A Two-Helix Minibinder Against a Fungal Reverse Transcriptase Zinc-Binding Domain Protein, One Swap at a Time

Our target is a reverse transcriptase zinc-binding domain-containing protein from the fungus Gymnopus androsaceus; the chain shown may be only one domain of it.

Target: MGKRQTSLIVQLRSGHISLNLHLHRIHKSDTPHCPHCSLQGRRIPESVKHFILECPAYNVERFWLRGKVGRDANSLKALLAKEKMMKALVAYVDRTKRLRNIFGDAPPN

The binder we start from is a small helical protein of 67 residues.

Starting binder: QSLIRRIIEYGREVFREYPRDYLENIREKAEAGDEEETREAIADLIRDSRNFGRAMAERIRNAAAAQ

Co-folded model of the target and the binder:
Amino acid sequence: MGKRQTSLIVQLRSGHISLNLHLHRIHKSDTPHCPHCSLQGRRIPESVKHFILECPAYNVERFWLRGKVGRDANSLKALLAKEKMMKALVAYVDRTKRLRNIFGDAPPN
Amino acid sequence: QSLIRRIIEYGREVFREYPRDYLENIREKAEAGDEEETREAIADLIRDSRNFGRAMAERIRNAAAAQ
Repeated sequence: MGKRQTSLIVQLRSGHISLNLHLHRIHKSDTPHCPHCSLQGRRIPESVKHFILECPAYNVERFWLRGKVGRDANSLKALLAKEKMMKALVAYVDRTKRLRNIFGDAPPN
Repeated sequence: QSLIRRIIEYGREVFREYPRDYLENIREKAEAGDEEETREAIADLIRDSRNFGRAMAERIRNAAAAQ
């Protein structure tokens, strides 16, 4: 895995990643809640678990991820333990576009 | 119109990339005679496909409302 991908995995493992739960803890966000669930009136913390396993805004990307790794897509521990799983997880994160600003990703062409 | 076409094309790519491994796992369980596991794997595929359809429909609706 490349340097960018490894950095992302370290951030996901620690929860020290630019999701609202972490950003709120370090006083960079007014709310710890998932922005998508908030639009639906739900106050659900935007944790790594919520972002990867639960948020309905990413059901299309999660469908793709489940296809790549099977039922292991239901387990953060499994997704973060094996290189094959971690590569698929990085692709999931990229497809969500939730963390674009951190990685400096430009839209593909 | 153009946004909706892009959303549909993205969904087709996601569905085309839905892995042979999932379908192959179903076949392996069926060939082994593991009826309950085969049934569970098919149910997972159906549930995932329904969730995918709902997610795509929502994205298309949101795109149409933005126009």

Every structure and every outcome below is computed, not measured in a laboratory.

The site on the target is mostly helical, with target residues N59, V60, E61, F63, W64, R66, G67, K68, R71 and R95 in helices and A57 and Y58 in loops. It mixes greasy surface (V60, F63, W64) with a strong positive charge (R66, K68, R71, R95) and one nearby acid, E61. The binder meets it with two helices. From helix 1, Y10 packs against V60 and hydrogen-bonds to E61, V14 and F15 reach the greasy patch, E17 pairs with R95, and Y18 lies on F63 and G67. From helix 2, D44 and D48 form salt bridges with R71 and R66, F52 packs on V60 and F63, and R59 reaches the backbone of A57, the side of V60 and the charge of E61. We now make swaps, always on the working design, meaning the best one so far.

The first mutant is Y22F. Y22 sits on the binder's helix 1 and only grazes the target's R66 and G67. If we introduce Y22F, what we will see is steady predicted binding, so the working design stays as it was. In the model, F22 forms a backbone-to-backbone hydrogen bond with G67, while the binder's D21 packs on K68 and D44 on R71. The lost hydroxyl had no firm partner, which probably explains why removing it costs so little.

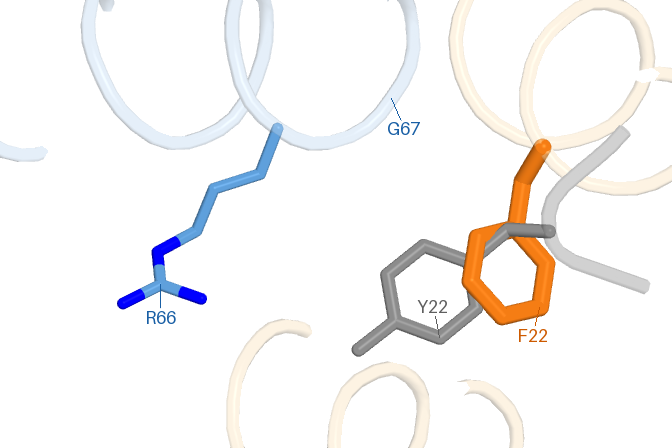
Y22F, with the old side chain in gray, the new one in orange and target residues R66 and G67 in blue. Here and below, any dashes link polar atoms that lie close in one sampled model; the text goes by what most predictions agree on, which may be fewer bonds.

Next comes Y10A, also on helix 1. Y10 packs on the target's V60 and hydrogen-bonds to E61. Y10A, compared with the working design, is predicted to reduce affinity for the target, and it is set aside. The model gives no reliable placement for this mutant, so we cannot read its contacts. Alanine has neither ring nor hydroxyl, so it likely cannot replace either interaction.

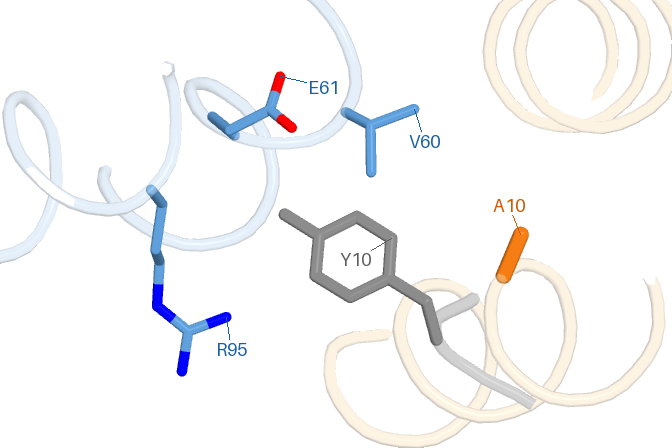
Y10A laid onto the earlier design's pose, with target residues V60, E61 and R95.

We move to helix 2 with S49I. S49 is a small polar residue at the edge of the target's F63, with little real contact. After S49I, the binder is predicted to hold on to the target more tightly than the working design does, so I49 is carried forward. The new side chain still only skims F63, and the contacts do not account for the gain. One possibility is that a larger, greasy side chain simply suits this neighborhood better than a polar one.

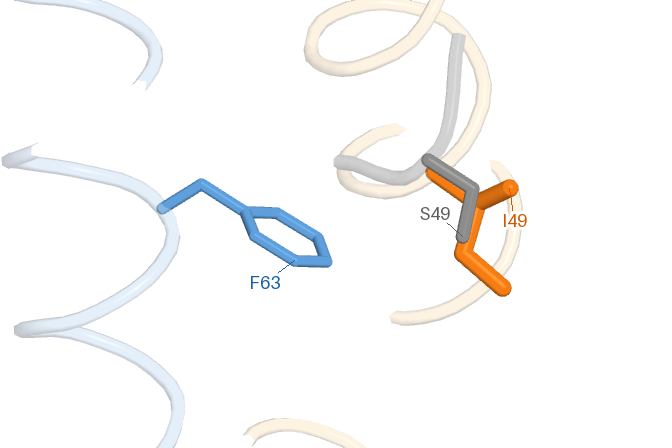
S49I beside target residue F63.

The following mutant joins three swaps, Y22N/E40D/R59K. Y22 lightly touches the target's R66, G67 and G70; E40, on helix 2, has no steady contact; R59 hydrogen-bonds to the backbone of A57, packs on V60 and pairs with E61. If we introduce Y22N/E40D/R59K, what we will see is tighter predicted binding, and all three swaps are kept. N22 packs on G67 and shares a backbone-to-backbone hydrogen bond with it, D40 comes near R71, and K59 keeps A57 and V60 but loses the salt bridge with E61. Elsewhere, P19 packs on W64, D21 pairs with K84, and E17 bonds to W64 through its backbone instead of its side chain, while V14 loses F63 and W64. The better fit at G67 may help, but the three swaps cannot be separated here.

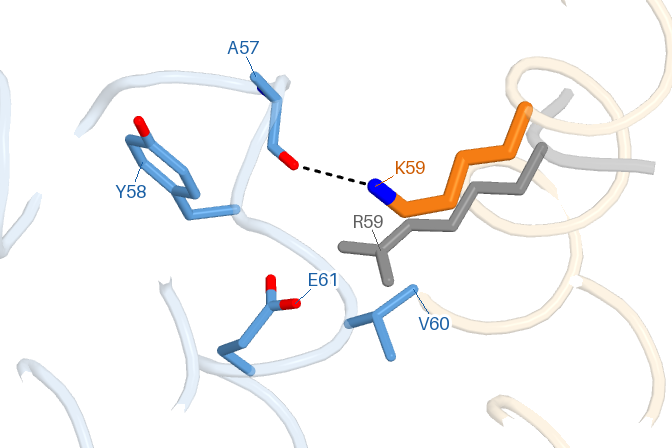
R59K, with target residues A57, Y58, V60 and E61.

Now P19L. P19 lies on helix 1 and packs on the target's W64, G67 and K68. P19L, compared with the working design, is predicted to enhance affinity for the target, and L19 joins the working design. Yet L19 itself makes no steady contact. Instead, V14 returns to F63 and W64, and E17's side chain again hydrogen-bonds to W64, while D21 lets go of K68 and K84. Since proline fits poorly within a helix, leucine may help indirectly, by letting helix 1 settle.

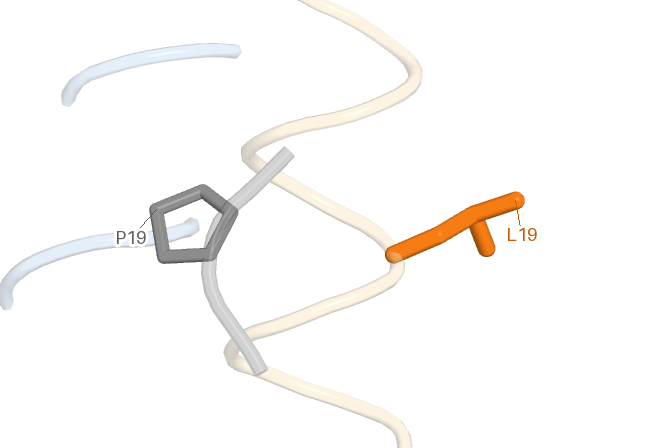
P19L, with the old binder laid onto the new pose and no target residue close enough to be drawn.

L45R places a positive charge on helix 2, where L45 has no steady contact with the target. After L45R, the binder is predicted to hold on to the target about as tightly as the working design does, so L45 stays. R45 ends up near the target's R66, which carries the same charge. That mild repulsion may cancel whatever else the arginine offers.

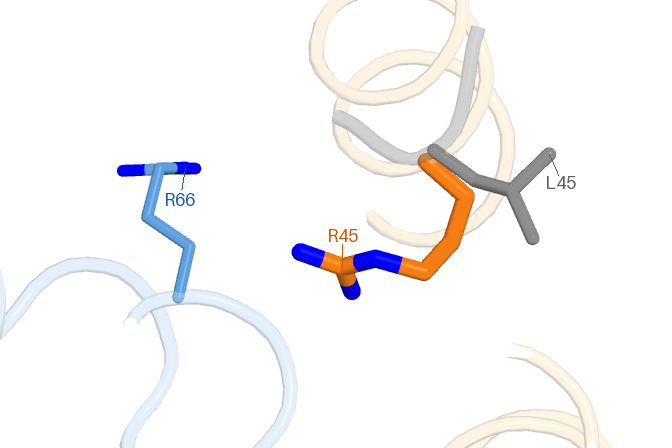
L45R near target residue R66.

Another triple follows, Y18F/I49T/K59R. Y18 packs on the target's F63 and G67, I49 skims F63, and K59 holds the backbone of A57 and the side of V60. If we introduce Y18F/I49T/K59R, what we will see is much looser predicted binding, and the mutant is dropped. F18 keeps both of Y18's neighbors, T49 has no steady contact, and R59 regains the salt bridge with E61. N22 loses its side-chain hydrogen bond to the backbone of G67. The recovered salt bridge evidently does not make up for the rest, though we cannot say which swap does the damage.

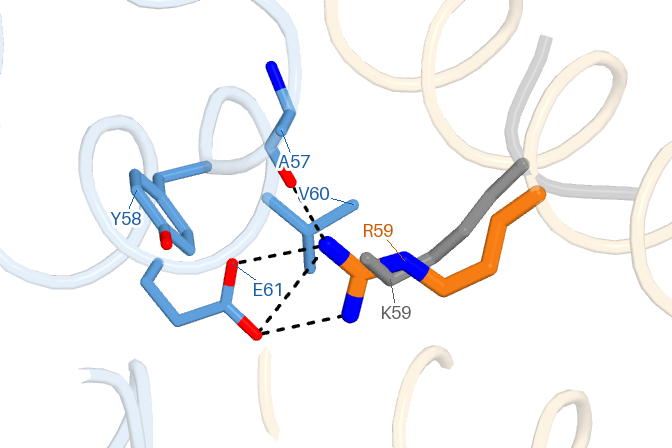
K59R, with target residues A57, Y58, V60 and E61.

Y10W/D48Q/F52I touches three contact residues at once. Y10 packs on the target's V60 and E61 and hydrogen-bonds to E61; D48 packs on F63 and R66 and forms a salt bridge with R66; F52 packs on F63. Y10W/D48Q/F52I, compared with the working design, is predicted to reduce affinity for the target severely, so nothing is kept. No trustworthy pose emerges, and the new contacts remain unknown. Neutral glutamine cannot form D48's salt bridge, which may be part of the loss.

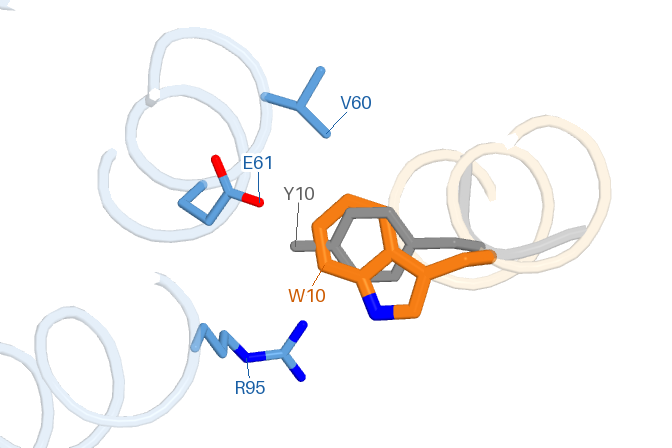
Y10W laid onto the earlier design's pose, with target residues V60, E61 and R95.

Y18M tests a single position. Y18 packs on the target's F63 and G67. After Y18M, the binder is predicted to hold on to the target far more loosely than the working design does, and Y18 stays. M18 keeps F63 but loses G67; F15 also leaves F63, and N22 loses its bond to the backbone of G67. K59 gains a salt bridge with E61. A flexible, non-aromatic chain probably makes a poor stand-in for tyrosine's ring here.

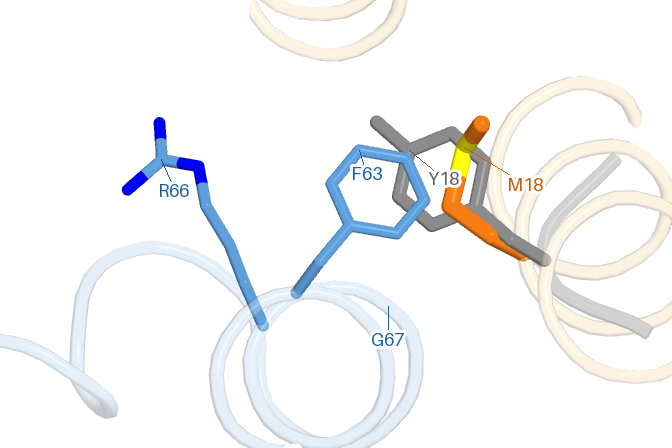
Y18M, with target residues F63, R66 and G67.

D34E sits in the binder's loop, where D34 has no steady contact with the target. If we introduce D34E, what we will see is steady predicted binding, and the working design is unchanged. E34 has no steady contact either. The charge is the same and the target is out of reach, so a flat result is easy to accept.

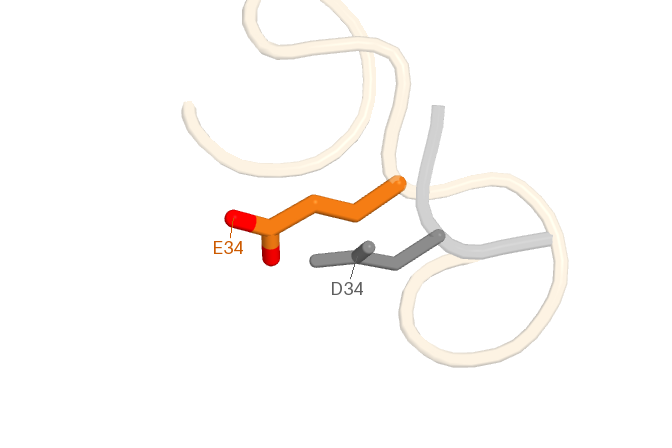
D34E, with no target residue close enough to be drawn.

F52M returns to helix 2, where F52 packs on the target's F63. F52M, compared with the working design, is predicted to reduce affinity for the target, so F52 stays. M52 packs on V60 as well as F63, so the contact list alone would not foretell a loss. The missing aromatic ring is a plausible cause.

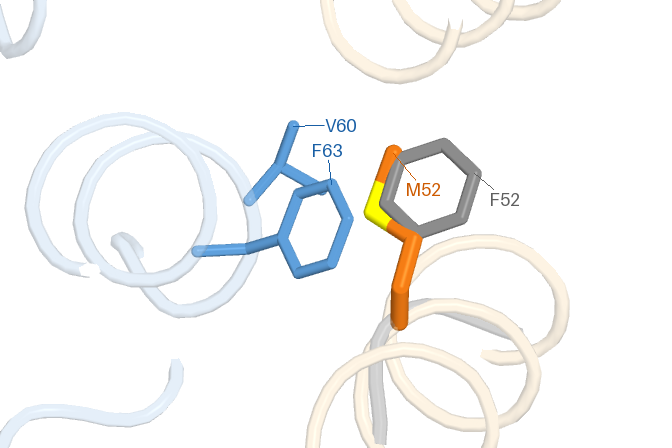
F52M, with target residues V60 and F63.

Next is Y18M/L19V/K59R. Y18 packs on the target's F63 and G67, L19 has no steady contact, and K59 holds A57's backbone and V60. After Y18M/L19V/K59R, the binder is predicted to hold on to the target more loosely than the working design does, and the trio is dropped. M18 keeps only F63, V19 stays clear of the target, and R59 adds the salt bridge with E61. E17 packs on W64, D21 on G67 and F52 on V60, but Y10 leaves V60, and V14 and F15 leave F63. Since Y18M alone is also predicted to do harm, it is a likely contributor.

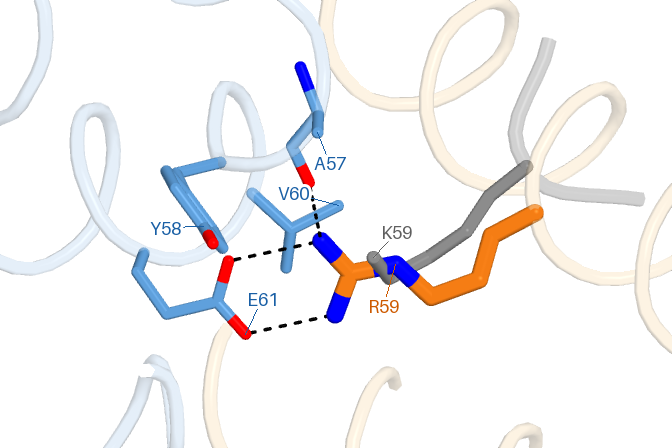
K59R as part of the Y18M/L19V/K59R mutant, with target residues A57, Y58, V60 and E61.

D40Y/D48I/K59N changes three residues on helix 2. D40 comes near the target's R71, D48 packs on F63 and R66 and pairs with R66's charge, and K59 holds A57's backbone and V60. If we introduce D40Y/D48I/K59N, what we will see is far looser predicted binding, and all three residues revert. The model finds no dependable pose. Two acids facing a positive surface are gone, which may matter, but the swaps are not separated.

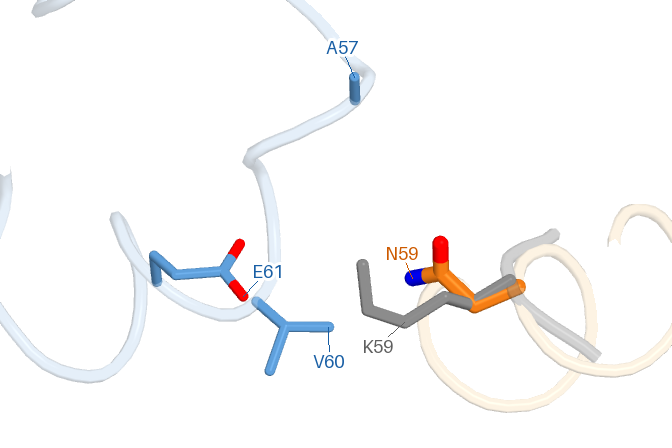
K59N laid onto the earlier design's pose, with target residues A57, V60 and E61.

L45R/K59R pairs an arginine at 45, where L45 has no steady contact, with one at 59, where K59 holds the target's A57 backbone and V60. L45R/K59R, compared with the working design, is predicted to enhance affinity for the target, and both swaps are carried forward. R45 again lies near the like-charged R66, while R59 keeps K59's contacts and adds a salt bridge with E61. Because L45R alone leaves predicted binding steady on this same background, R59's salt bridge is the likelier source, though K59R alone is not tested.

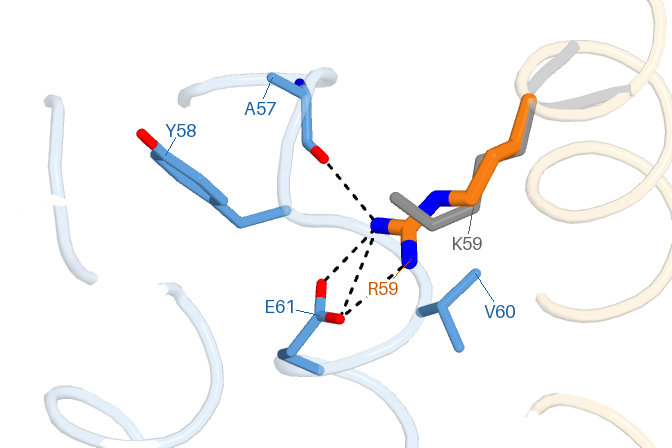
K59R as part of the L45R/K59R mutant, with target residues A57, Y58, V60 and E61.

V14I/D40E makes two gentle swaps. V14 packs on the target's V60, F63 and W64, and D40 comes near R71. After V14I/D40E, the binder is predicted to hold on to the target about as tightly as the working design does, so V14 and D40 remain. I14 keeps F63 and W64 but not V60, and E40 still only nears R71. Each swap preserves the character of the residue it replaces, which fits the flat result.

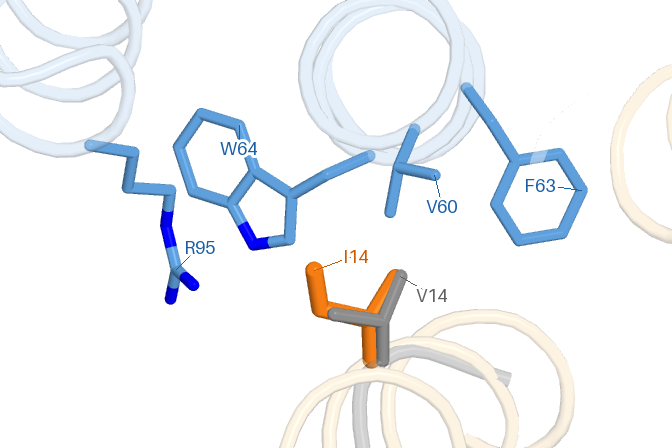
V14I, with target residues V60, F63, W64 and R95.

D44E lengthens an acid on helix 2 whose salt bridge is with the target's R71. If we introduce D44E, what we will see is steady predicted binding, and D44 stays. E44 pairs with both R66 and R71. The charge is unchanged, and the extra partner apparently adds little.

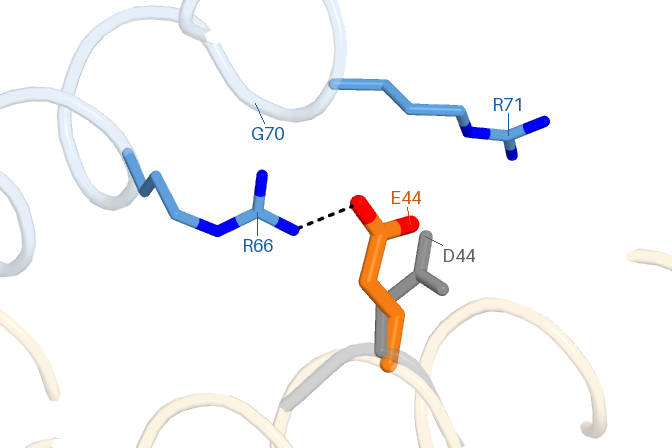
D44E, with target residues R66, G70 and R71.

Y18F/R39K/R47E combines Y18, which packs on the target's F63 and G67, with R39 and R47, two helix 2 residues that have no steady contact. Y18F/R39K/R47E, compared with the working design, is predicted to reduce affinity for the target, and it is set aside. F18 keeps F63 and G67, while K39 and E47 touch nothing steadily. The contacts do not explain the loss, and no single swap can be blamed.

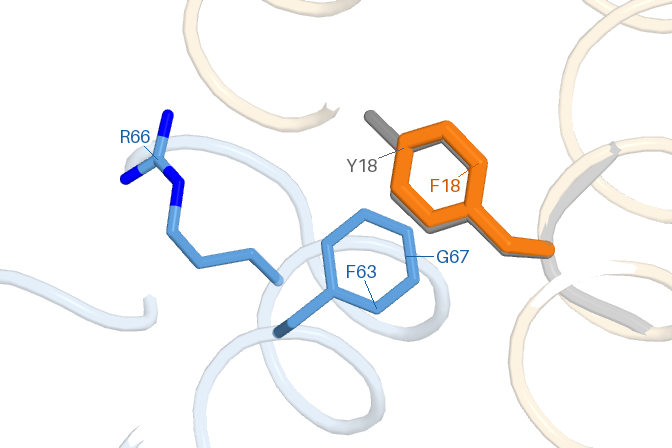
Y18F as part of the Y18F/R39K/R47E mutant, with target residues F63, R66 and G67.

Y18F/D21N stays on helix 1. Y18 packs on the target's F63 and G67, and D21 forms a salt bridge with K68. After Y18F/D21N, the binder is predicted to hold on to the target more loosely than the working design does, so both residues stay. F18 again keeps its neighbors, N21 only brushes G67 and K68, and E17 packs on W64. Neutral asparagine cannot form the salt bridge with K68, a reasonable partial cause, though Y18F may contribute.

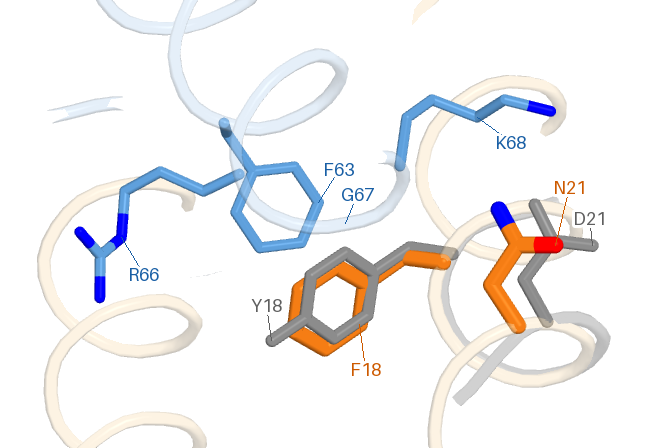
Y18F and D21N, with target residues F63, R66, G67 and K68.

That closes the series. The best design is the one reached with L45R/K59R, and its predicted binding is far better than the start's. It differs from the start by P19L, Y22N, E40D, L45R and S49I; position 59 is arginine again.

Final binder: QSLIRRIIEYGREVFREYLRDNLENIREKAEAGDEEETRDAIADRIRDIRNFGRAMAERIRNAAAAQ

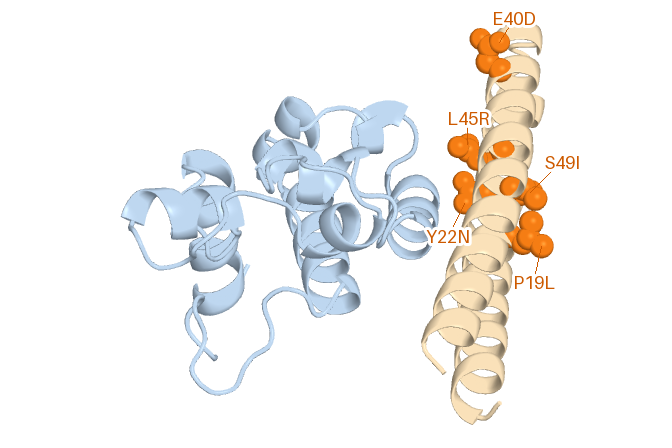
The whole final complex, with the target in pale blue, the binder in pale orange and the side chains that differ from the start as orange spheres.

What does this target want from a binder? The predictions favor aromatic side chains over its greasy patch: tyrosine at 10 and 18 and phenylalanine at 52. Alanine at 10 and methionine at 18 or 52 each lower predicted binding alone. Phenylalanine at 18 appears only in losing combinations, so the value of the tyrosine hydroxyl stays open. At 14, valine or isoleucine seems to serve.

Around the target's arginines and lysines, the predictions favor acids. Aspartate or glutamate works at 44, and keeping aspartate at 48 and 21 looks prudent, although their neutral replacements were tried only alongside other swaps. At 59, a positive side chain that reaches A57 and V60 suits the site, and arginine can also pair with E61, but that salt bridge does not rescue a mutant weakened elsewhere.

Some helpful positions make little direct contact. Leucine is favored over proline at 19, and isoleucine over serine at 49. Asparagine at 22 comes with a gain, but only in company. The things to avoid are trading away the aromatic anchors, stripping acids from the positive surface, and trusting a longer contact list on its own: F52M gains a neighbor and is still predicted to bind less well.